The target is a thioesterase from Bacillaceae, or possibly one domain of it.

Target sequence: METIFTLQTQKEDIDSLGHVNNCRYVKFLEDARVNWYEKCGLSLNDFQEMDIGTVVLKMEVLYLKEATLGDHLKVITRPEFLGNTSFVFKQDIYNQFDEHITDAKVTMVMFDTLLRKSIKVIDQFAQYFK

Starting nanobody, numbered sequentially along its chain: QVQLQESGGGLVQAGGSLRLSCAASGTTYEIYSMGWYRQAPGKEREFVATIYRKGKANYADSVKGRFTISRDNAKNTVYLQMNSLKPEDTAVYYCAVQSIEDPTAEYWGQGTQVTVSS

The two are predicted to dock like this:
Amino acid sequence: METIFTLQTQKEDIDSLGHVNNCRYVKFLEDARVNWYEKCGLSLNDFQEMDIGTVVLKMEVLYLKEATLGDHLKVITRPEFLGNTSFVFKQDIYNQFDEHITDAKVTMVMFDTLLRKSIKVIDQFAQYFK
Amino acid sequence: QVQLQESGGGLVQAGGSLRLSCAASGTTYEIYSMGWYRQAPGKEREFVATIYRKGKANYADSVKGRFTISRDNAKNTVYLQMNSLKPEDTAVYYCAVQSIEDPTAEYWGQGTQVTVSS
Repeated sequence: METIFTLQTQKEDIDSLGHVNNCRYVKFLEDARVNWYEKCGLSLNDFQEMDIGTVVLKMEVLYLKEATLGDHLKVITRPEFLGNTSFVFKQDIYNQFDEHITDAKVTMVMFDTLLRKSIKVIDQFAQYFK
Repeated sequence: QVQLQESGGGLVQAGGSLRLSCAASGTTYEIYSMGWYRQAPGKEREFVATIYRKGKANYADSVKGRFTISRDNAKNTVYLQMNSLKPEDTAVYYCAVQSIEDPTAEYWGQGTQVTVSS
């Protein structure tokens, strides 16, 4: 399942050089992953009720082109790889001109918040990995 | 060692209903999650439904609104109520559980045949 998350850059995203701060791209990627989980039918409240969370194990980010104030960005999130307790997203950010802004792979671990242990990736996510 | 006993499969006409049961025994640990999976001839095993210890249930898109999963924690038993059955629901249905002792591992039943005739 591929999802598209859209946003418009705001003043809080912009550094002193007039460009989107590189840490803000990480936030955009995170917001897009939360949207992906919601499209699977799982809200943050559902994670609490299941005593689960996700944690980032590894993030590989290529900053291909800068964004500036008022840009309309699309963050595309798709399942890349399924492990036993881990899963990988491929995430890409494009601007309003369809230019490739950011190329990312993000490795997540499924985690039980009460046991403090990694757990098998829940079936609600796993079903969308090939 | 966890042992799983499935029951409730059989032959049913399209539009009919079946209720599957799966009892888990052989463990002193709480069951973390219980679920149902199915495998049709010539196809890979697919997720059907899972229920967690606090009662949150998750479903495959193909069965939402037709199937209901529930669990009885006192009996370590999971149920799958299957309504509005279709010929494409024909498969061997497997029960699977994760114990709290090792939530990265799953224990599987032998499976029960469900056949839906048109």

Every structure and binding effect here comes from computational prediction rather than laboratory measurement.

## Step 1: positions 53 and 58

We begin with two CDR2 substitutions, R to E at position 53 and N to K at position 58. R53 had formed salt bridges with target D51 and D112, while N58 rested against target Q124. For this variant, the predicted affinity declined, and the starting design remained the parent. No reliable pose emerged. Placing a negative charge beside two aspartates may have hurt, though either substitution could be responsible.

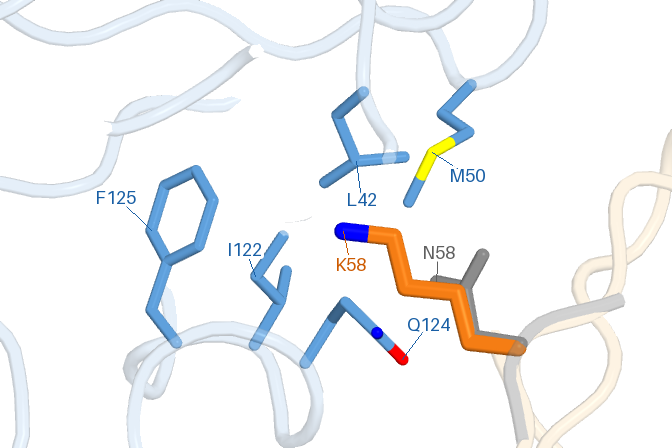
N to K at position 58, overlaid on the earlier pose near target L42, M50 and Q124, with the old side chain gray, the new orange and target residues blue. Here and below, any dashes link polar atoms that lie close in one sampled model; the discussion ignores those that don't recur across predictions.

## Step 2: position 58

Next came N to L at position 58 alone, replacing the amide against target Q124. After this substitution, the predicted affinity was far higher, and the variant became the parent. L58 packed against target L42, suggesting that a nonpolar side chain suits this greasy spot. Binder Y32 also gained contact with target L115.

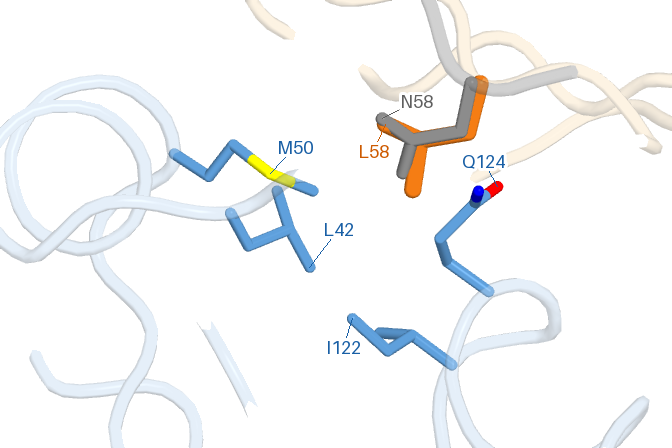
N to L at position 58, with target L42, M50, I122 and Q124.

## Step 3: position 54

K to Y at position 54 replaced a CDR2 lysine salt-bridged to target D51. The variant showed far poorer predicted binding and was dropped. Y54 lay against target M50 instead, which, in this parent, apparently could not repay the lost charge pair.

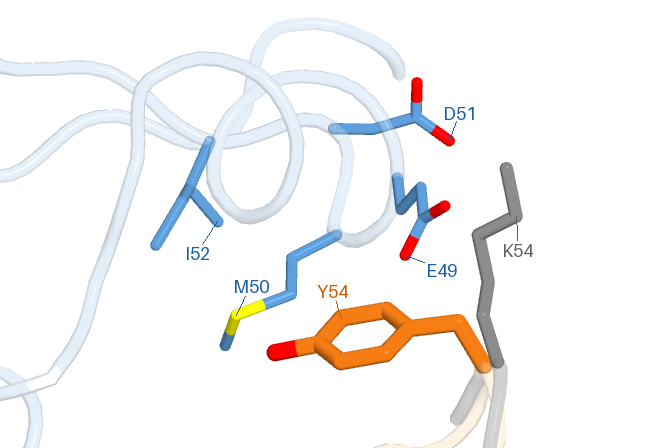
K to Y at position 54, with target E49, M50, D51 and I52.

## Step 4: positions 32, 52 and 53

This step combined Y to M at position 32, Y to F at position 52 and R to Y at position 53. Y32, in CDR1, had hydrogen-bonded to target D112 and touched L115 and I119. Binder Y52 had lain against target M50 and I122, and binder R53 had paired with target D112. Predicted affinity fell sharply, so the parent stayed. The pose was uncertain, but removing both polar partners of D112 is a plausible cause.

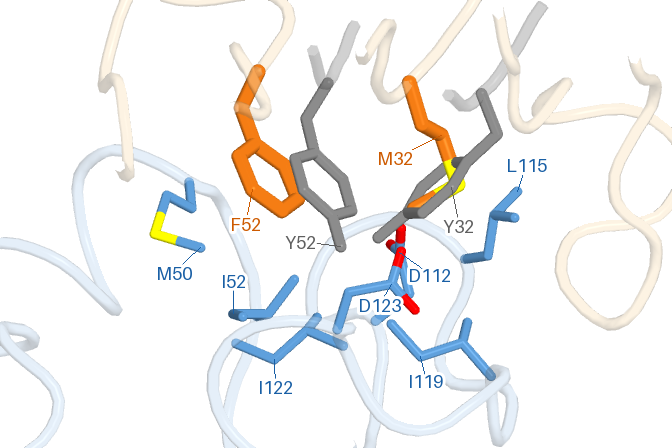
Y to M at position 32 and Y to F at position 52, with target M50, D112 and I122.

## Step 5: positions 32 and 104

Y to H at position 32 came with T to I at position 104. Y32 had bonded to target D112, while T104, in CDR3, touched target T85 and I119 and made a backbone hydrogen bond to N84. Afterwards, predicted affinity was far lower, and neither was kept. No dependable pose emerged, though histidine may have been too short to reach D112.

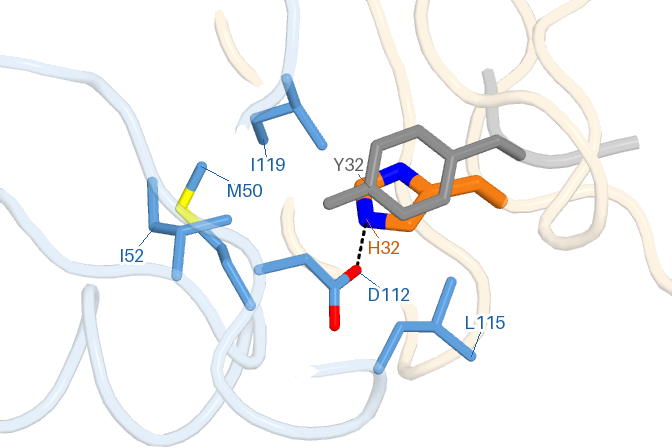
Y to H at position 32, with target D112, L115 and I119.

## Step 6: positions 50 and 53

In CDR2, T to H at position 50 accompanied R to H at position 53. The old residues had bonded to target D123 and D112, respectively. This variant showed poorer predicted binding and was set aside. H50 kept its hydrogen bond, but H53 made no lasting contact, the pose shifted, and binder Y32 also let go of target D112. Leaving that aspartate without either partner probably mattered.

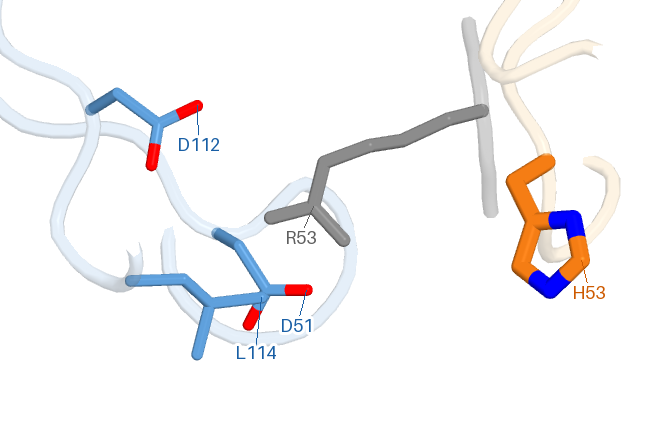
R to H at position 53, with target D51, D112 and L114.

## Step 7: positions 58, 59 and 104

Here we had L to F at position 58, Y to R at position 59 and T to I at position 104. The old residues had, respectively, touched target L42, grazed Q124, and contacted N84, T85 and I119. Predicted affinity held roughly steady, and the parent was retained. F58 additionally reached target M50, I122 and Q124, R59 still only grazed Q124, and I104 lost the bond to target N84. Gains and losses may have cancelled.

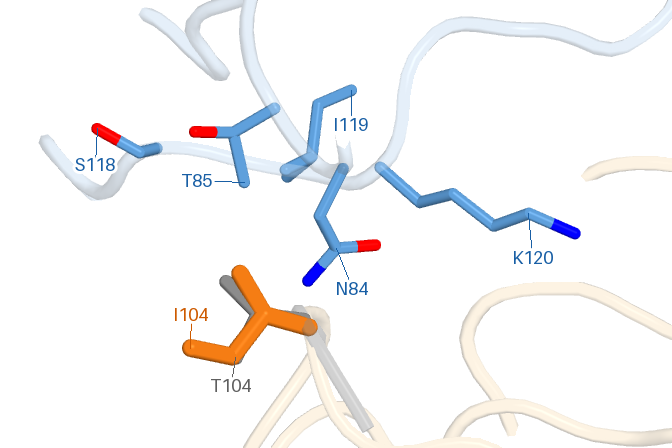
T to I at position 104, with target N84, T85 and I119.

## Step 8: positions 52 and 58

Y to F at position 52 was paired with L to K at position 58. The tyrosine had touched target M50 and I122, and the leucine target L42. Afterwards, modelled affinity was far lower, leaving the parent in place. No pose was convincing. A charge beside L42 may be costly, although the missing tyrosine hydroxyl could also matter.

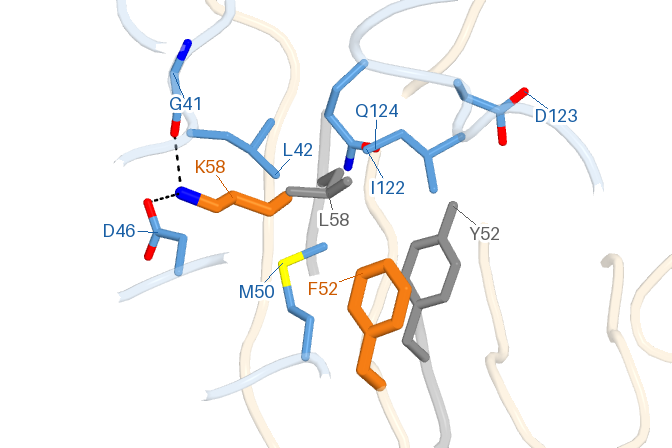
L to K at position 58 and Y to F at position 52, with target L42, M50 and I122.

## Step 9: positions 98 and 103

In CDR3 came Q to N at position 98 and P to A at position 103. The glutamine had touched target K120, and the proline target K117 and I119. The variant showed far poorer predicted binding and was discarded. N98 lost contact, A103 kept only target I119, and binder Y32 lost its hydrogen bond to target D112. Smaller side chains and a looser loop may have unsettled this patch.

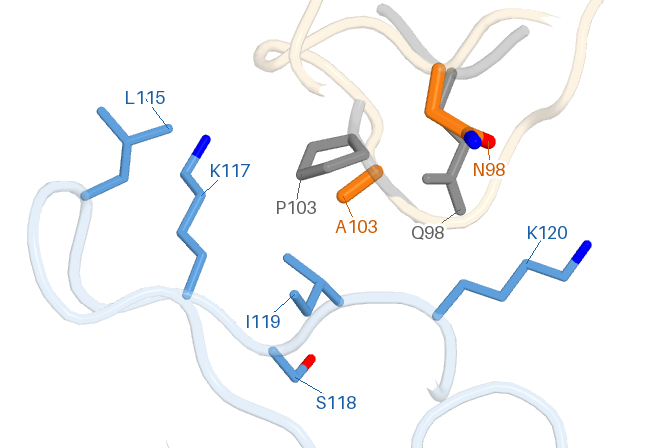
P to A at position 103 and Q to N at position 98, with target K117, I119 and K120.

## Step 10: positions 32, 105 and 106

Y to K at position 32 came with A to V at position 105 and E to D at position 106, both in CDR3. Y32 had contacted target D112, L115 and I119, A105 had no steady partner, and E106 had paired with target K120. Predicted affinity improved, and all three entered the parent. K32 formed a salt bridge with target D112 and hydrogen bonds to the backbone of target M50 and D51. V105 and D106 made no steady contact, and binder K54 moved from target D51 to E49. The lysine at 32 is an attractive explanation, but it was not tested alone.

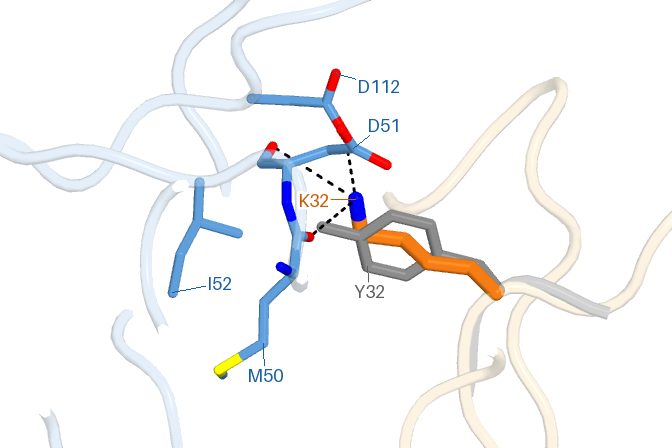
Y to K at position 32, with the old binder overlaid on the new pose, near target M50, D51 and D112.

## Step 11: positions 54 and 57

K to Y at position 54 returned, alongside A to G at position 57 in CDR2. K54 now rested against target E49, while A57 had no steady contact. Afterwards, predicted affinity was higher, and this became the parent. Y54 hydrogen-bonded to target D46 and packed against D46, E49 and M50, while binder Y59 gained a backbone bond to target Q127. Unlike in step 3, there was no salt bridge to sacrifice, which may explain the reversal. G57 touched nothing steadily, but its flexibility could have helped.

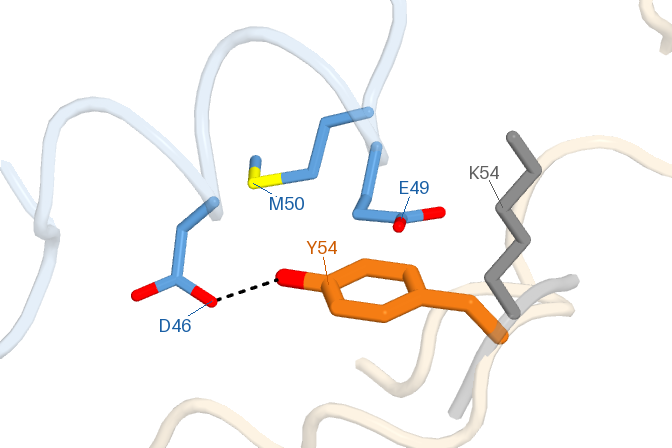
K to Y at position 54, with target D46, E49 and M50.

## Step 12: positions 32, 52 and 103

This step brought K to Y at position 32, Y to G at position 52 and P to T at position 103. The old residues had contacted target D112 and M50, M50 alone, and D112 and L115, respectively. Predicted binding was far poorer, and the parent stood. Y32 regained its earlier contacts and T103 bonded to the backbone of target S118, but G52 lost contact. The pose shifted, costing binder Y54 its bond to target D46. Removing the ring at 52 may have contributed.

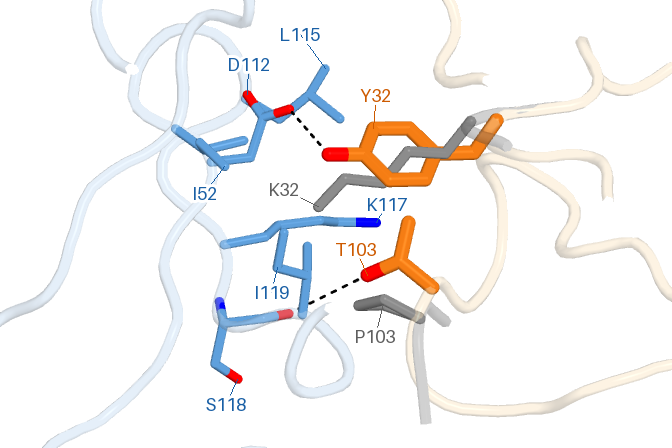
K to Y at position 32 and P to T at position 103, with the old binder overlaid on the new pose, near target D112, L115 and S118.

## Step 13: position 54

Y to R at position 54 replaced the ring against target D46, E49 and M50. Predicted affinity declined, so tyrosine stayed. R54 touched only target E49 and formed no salt bridge. In this pose, the ring's packing and hydrogen bond seemed worth more than a positive charge.

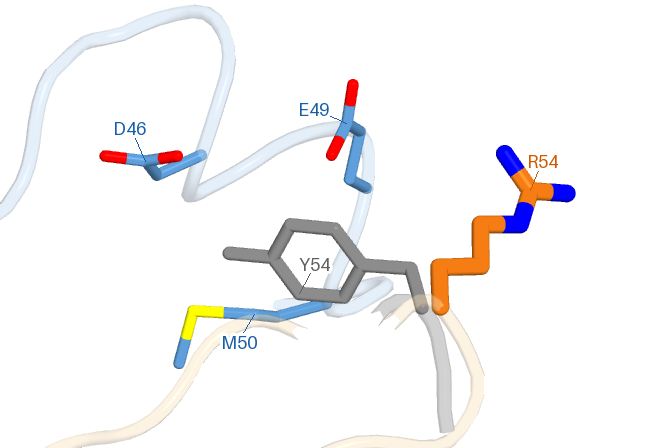
Y to R at position 54, with target D46, E49 and M50.

## Step 14: positions 52, 59 and 103

Next were Y to Q at position 52, Y to R at position 59 and P to E at position 103. The old residues had, respectively, touched target M50, made backbone bonds to Q124 and Q127, and touched D112 and L115. Afterwards, predicted affinity was far lower, and none was kept. No trustworthy pose emerged, but lost packing on M50 or a glutamate near D112 could have hurt.

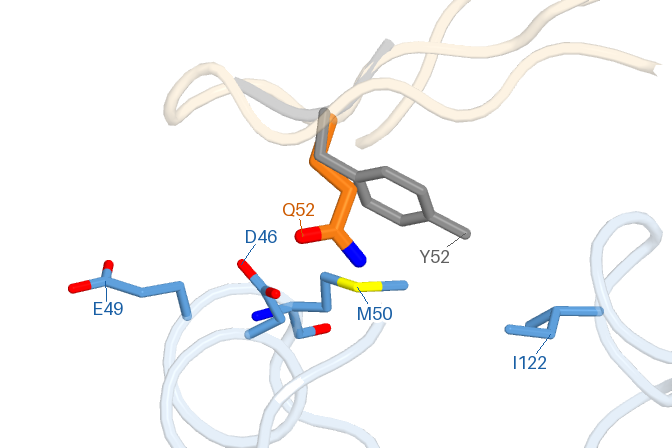
Y to Q at position 52, overlaid on the earlier pose, near target M50 and I122.

## Step 15: positions 52 and 58

Y to K at position 52 accompanied L to P at position 58. The tyrosine had touched target M50, and the leucine target L42 and Q124. The variant showed far poorer predicted binding and was dropped. Its pose was unresolved. Both nonpolar contacts were plausibly disrupted, and proline may have distorted the backbone.

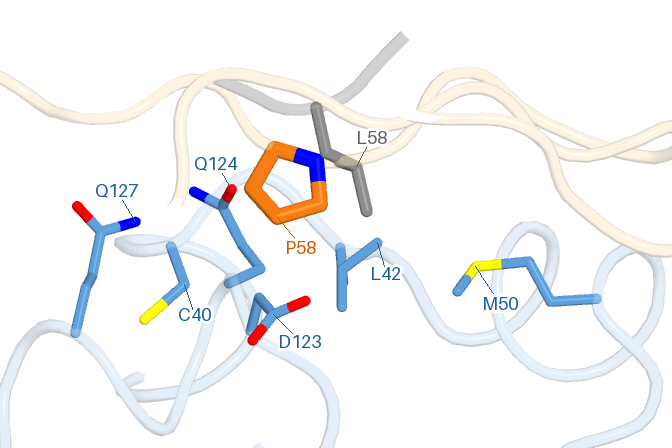
L to P at position 58, overlaid on the earlier pose, near target L42, M50 and Q124.

## Step 16: position 100

I to L at position 100 changed a CDR3 residue that only brushed target L115. Predicted affinity held about steady, and the parent stayed. L100 grazed target L114 and L115, probably too lightly for its shape to matter.

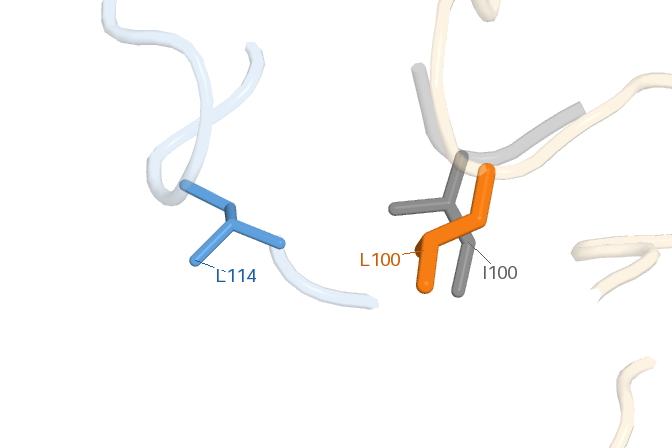
I to L at position 100, with target L114.

## The design and its target

The best design was the one from step 11, carrying K32, Y54, G57, L58, V105 and D106. Its predicted binding was far better than the starting nanobody's, with moderate confidence in the interface.

Final sequence: QVQLQESGGGLVQAGGSLRLSCAASGTTYEIKSMGWYRQAPGKEREFVATIYRYGKGLYADSVKGRFTISRDNAKNTVYLQMNSLKPEDTAVYYCAVQSIEDPTVDYWGQGTQVTVSS

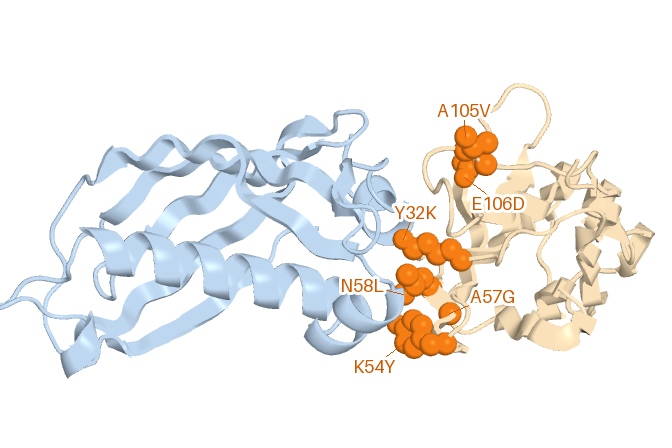
The whole final complex, with the target pale blue, the binder pale orange and side chains that differ from the start as orange spheres.

The predictions favored a nonpolar side chain at binder position 58 against target L42, the only gain traced to a single substitution. They also favored lysine at 32 beside target D112, and tyrosine at 54 against target D46, E49 and M50, though both arrived with other substitutions and that tyrosine depended on context. Binder Y52 on target M50 and P103 on target D112 and L115 seemed worth keeping, since every variant replacing either fared far worse, always with other changes present. Further support came from binder K56 with target D46, Y37 and F47 with target D123, D61 with target Y128, and D102 with target K117.

The predictions argued against lysine or proline at 58, arginine in place of Y54, and leaving target D112 without a polar partner. Overall, they favored nonpolar packing on target L42 and M50, flanked by positive charges or hydrogen-bond donors that actually reach the target's aspartates.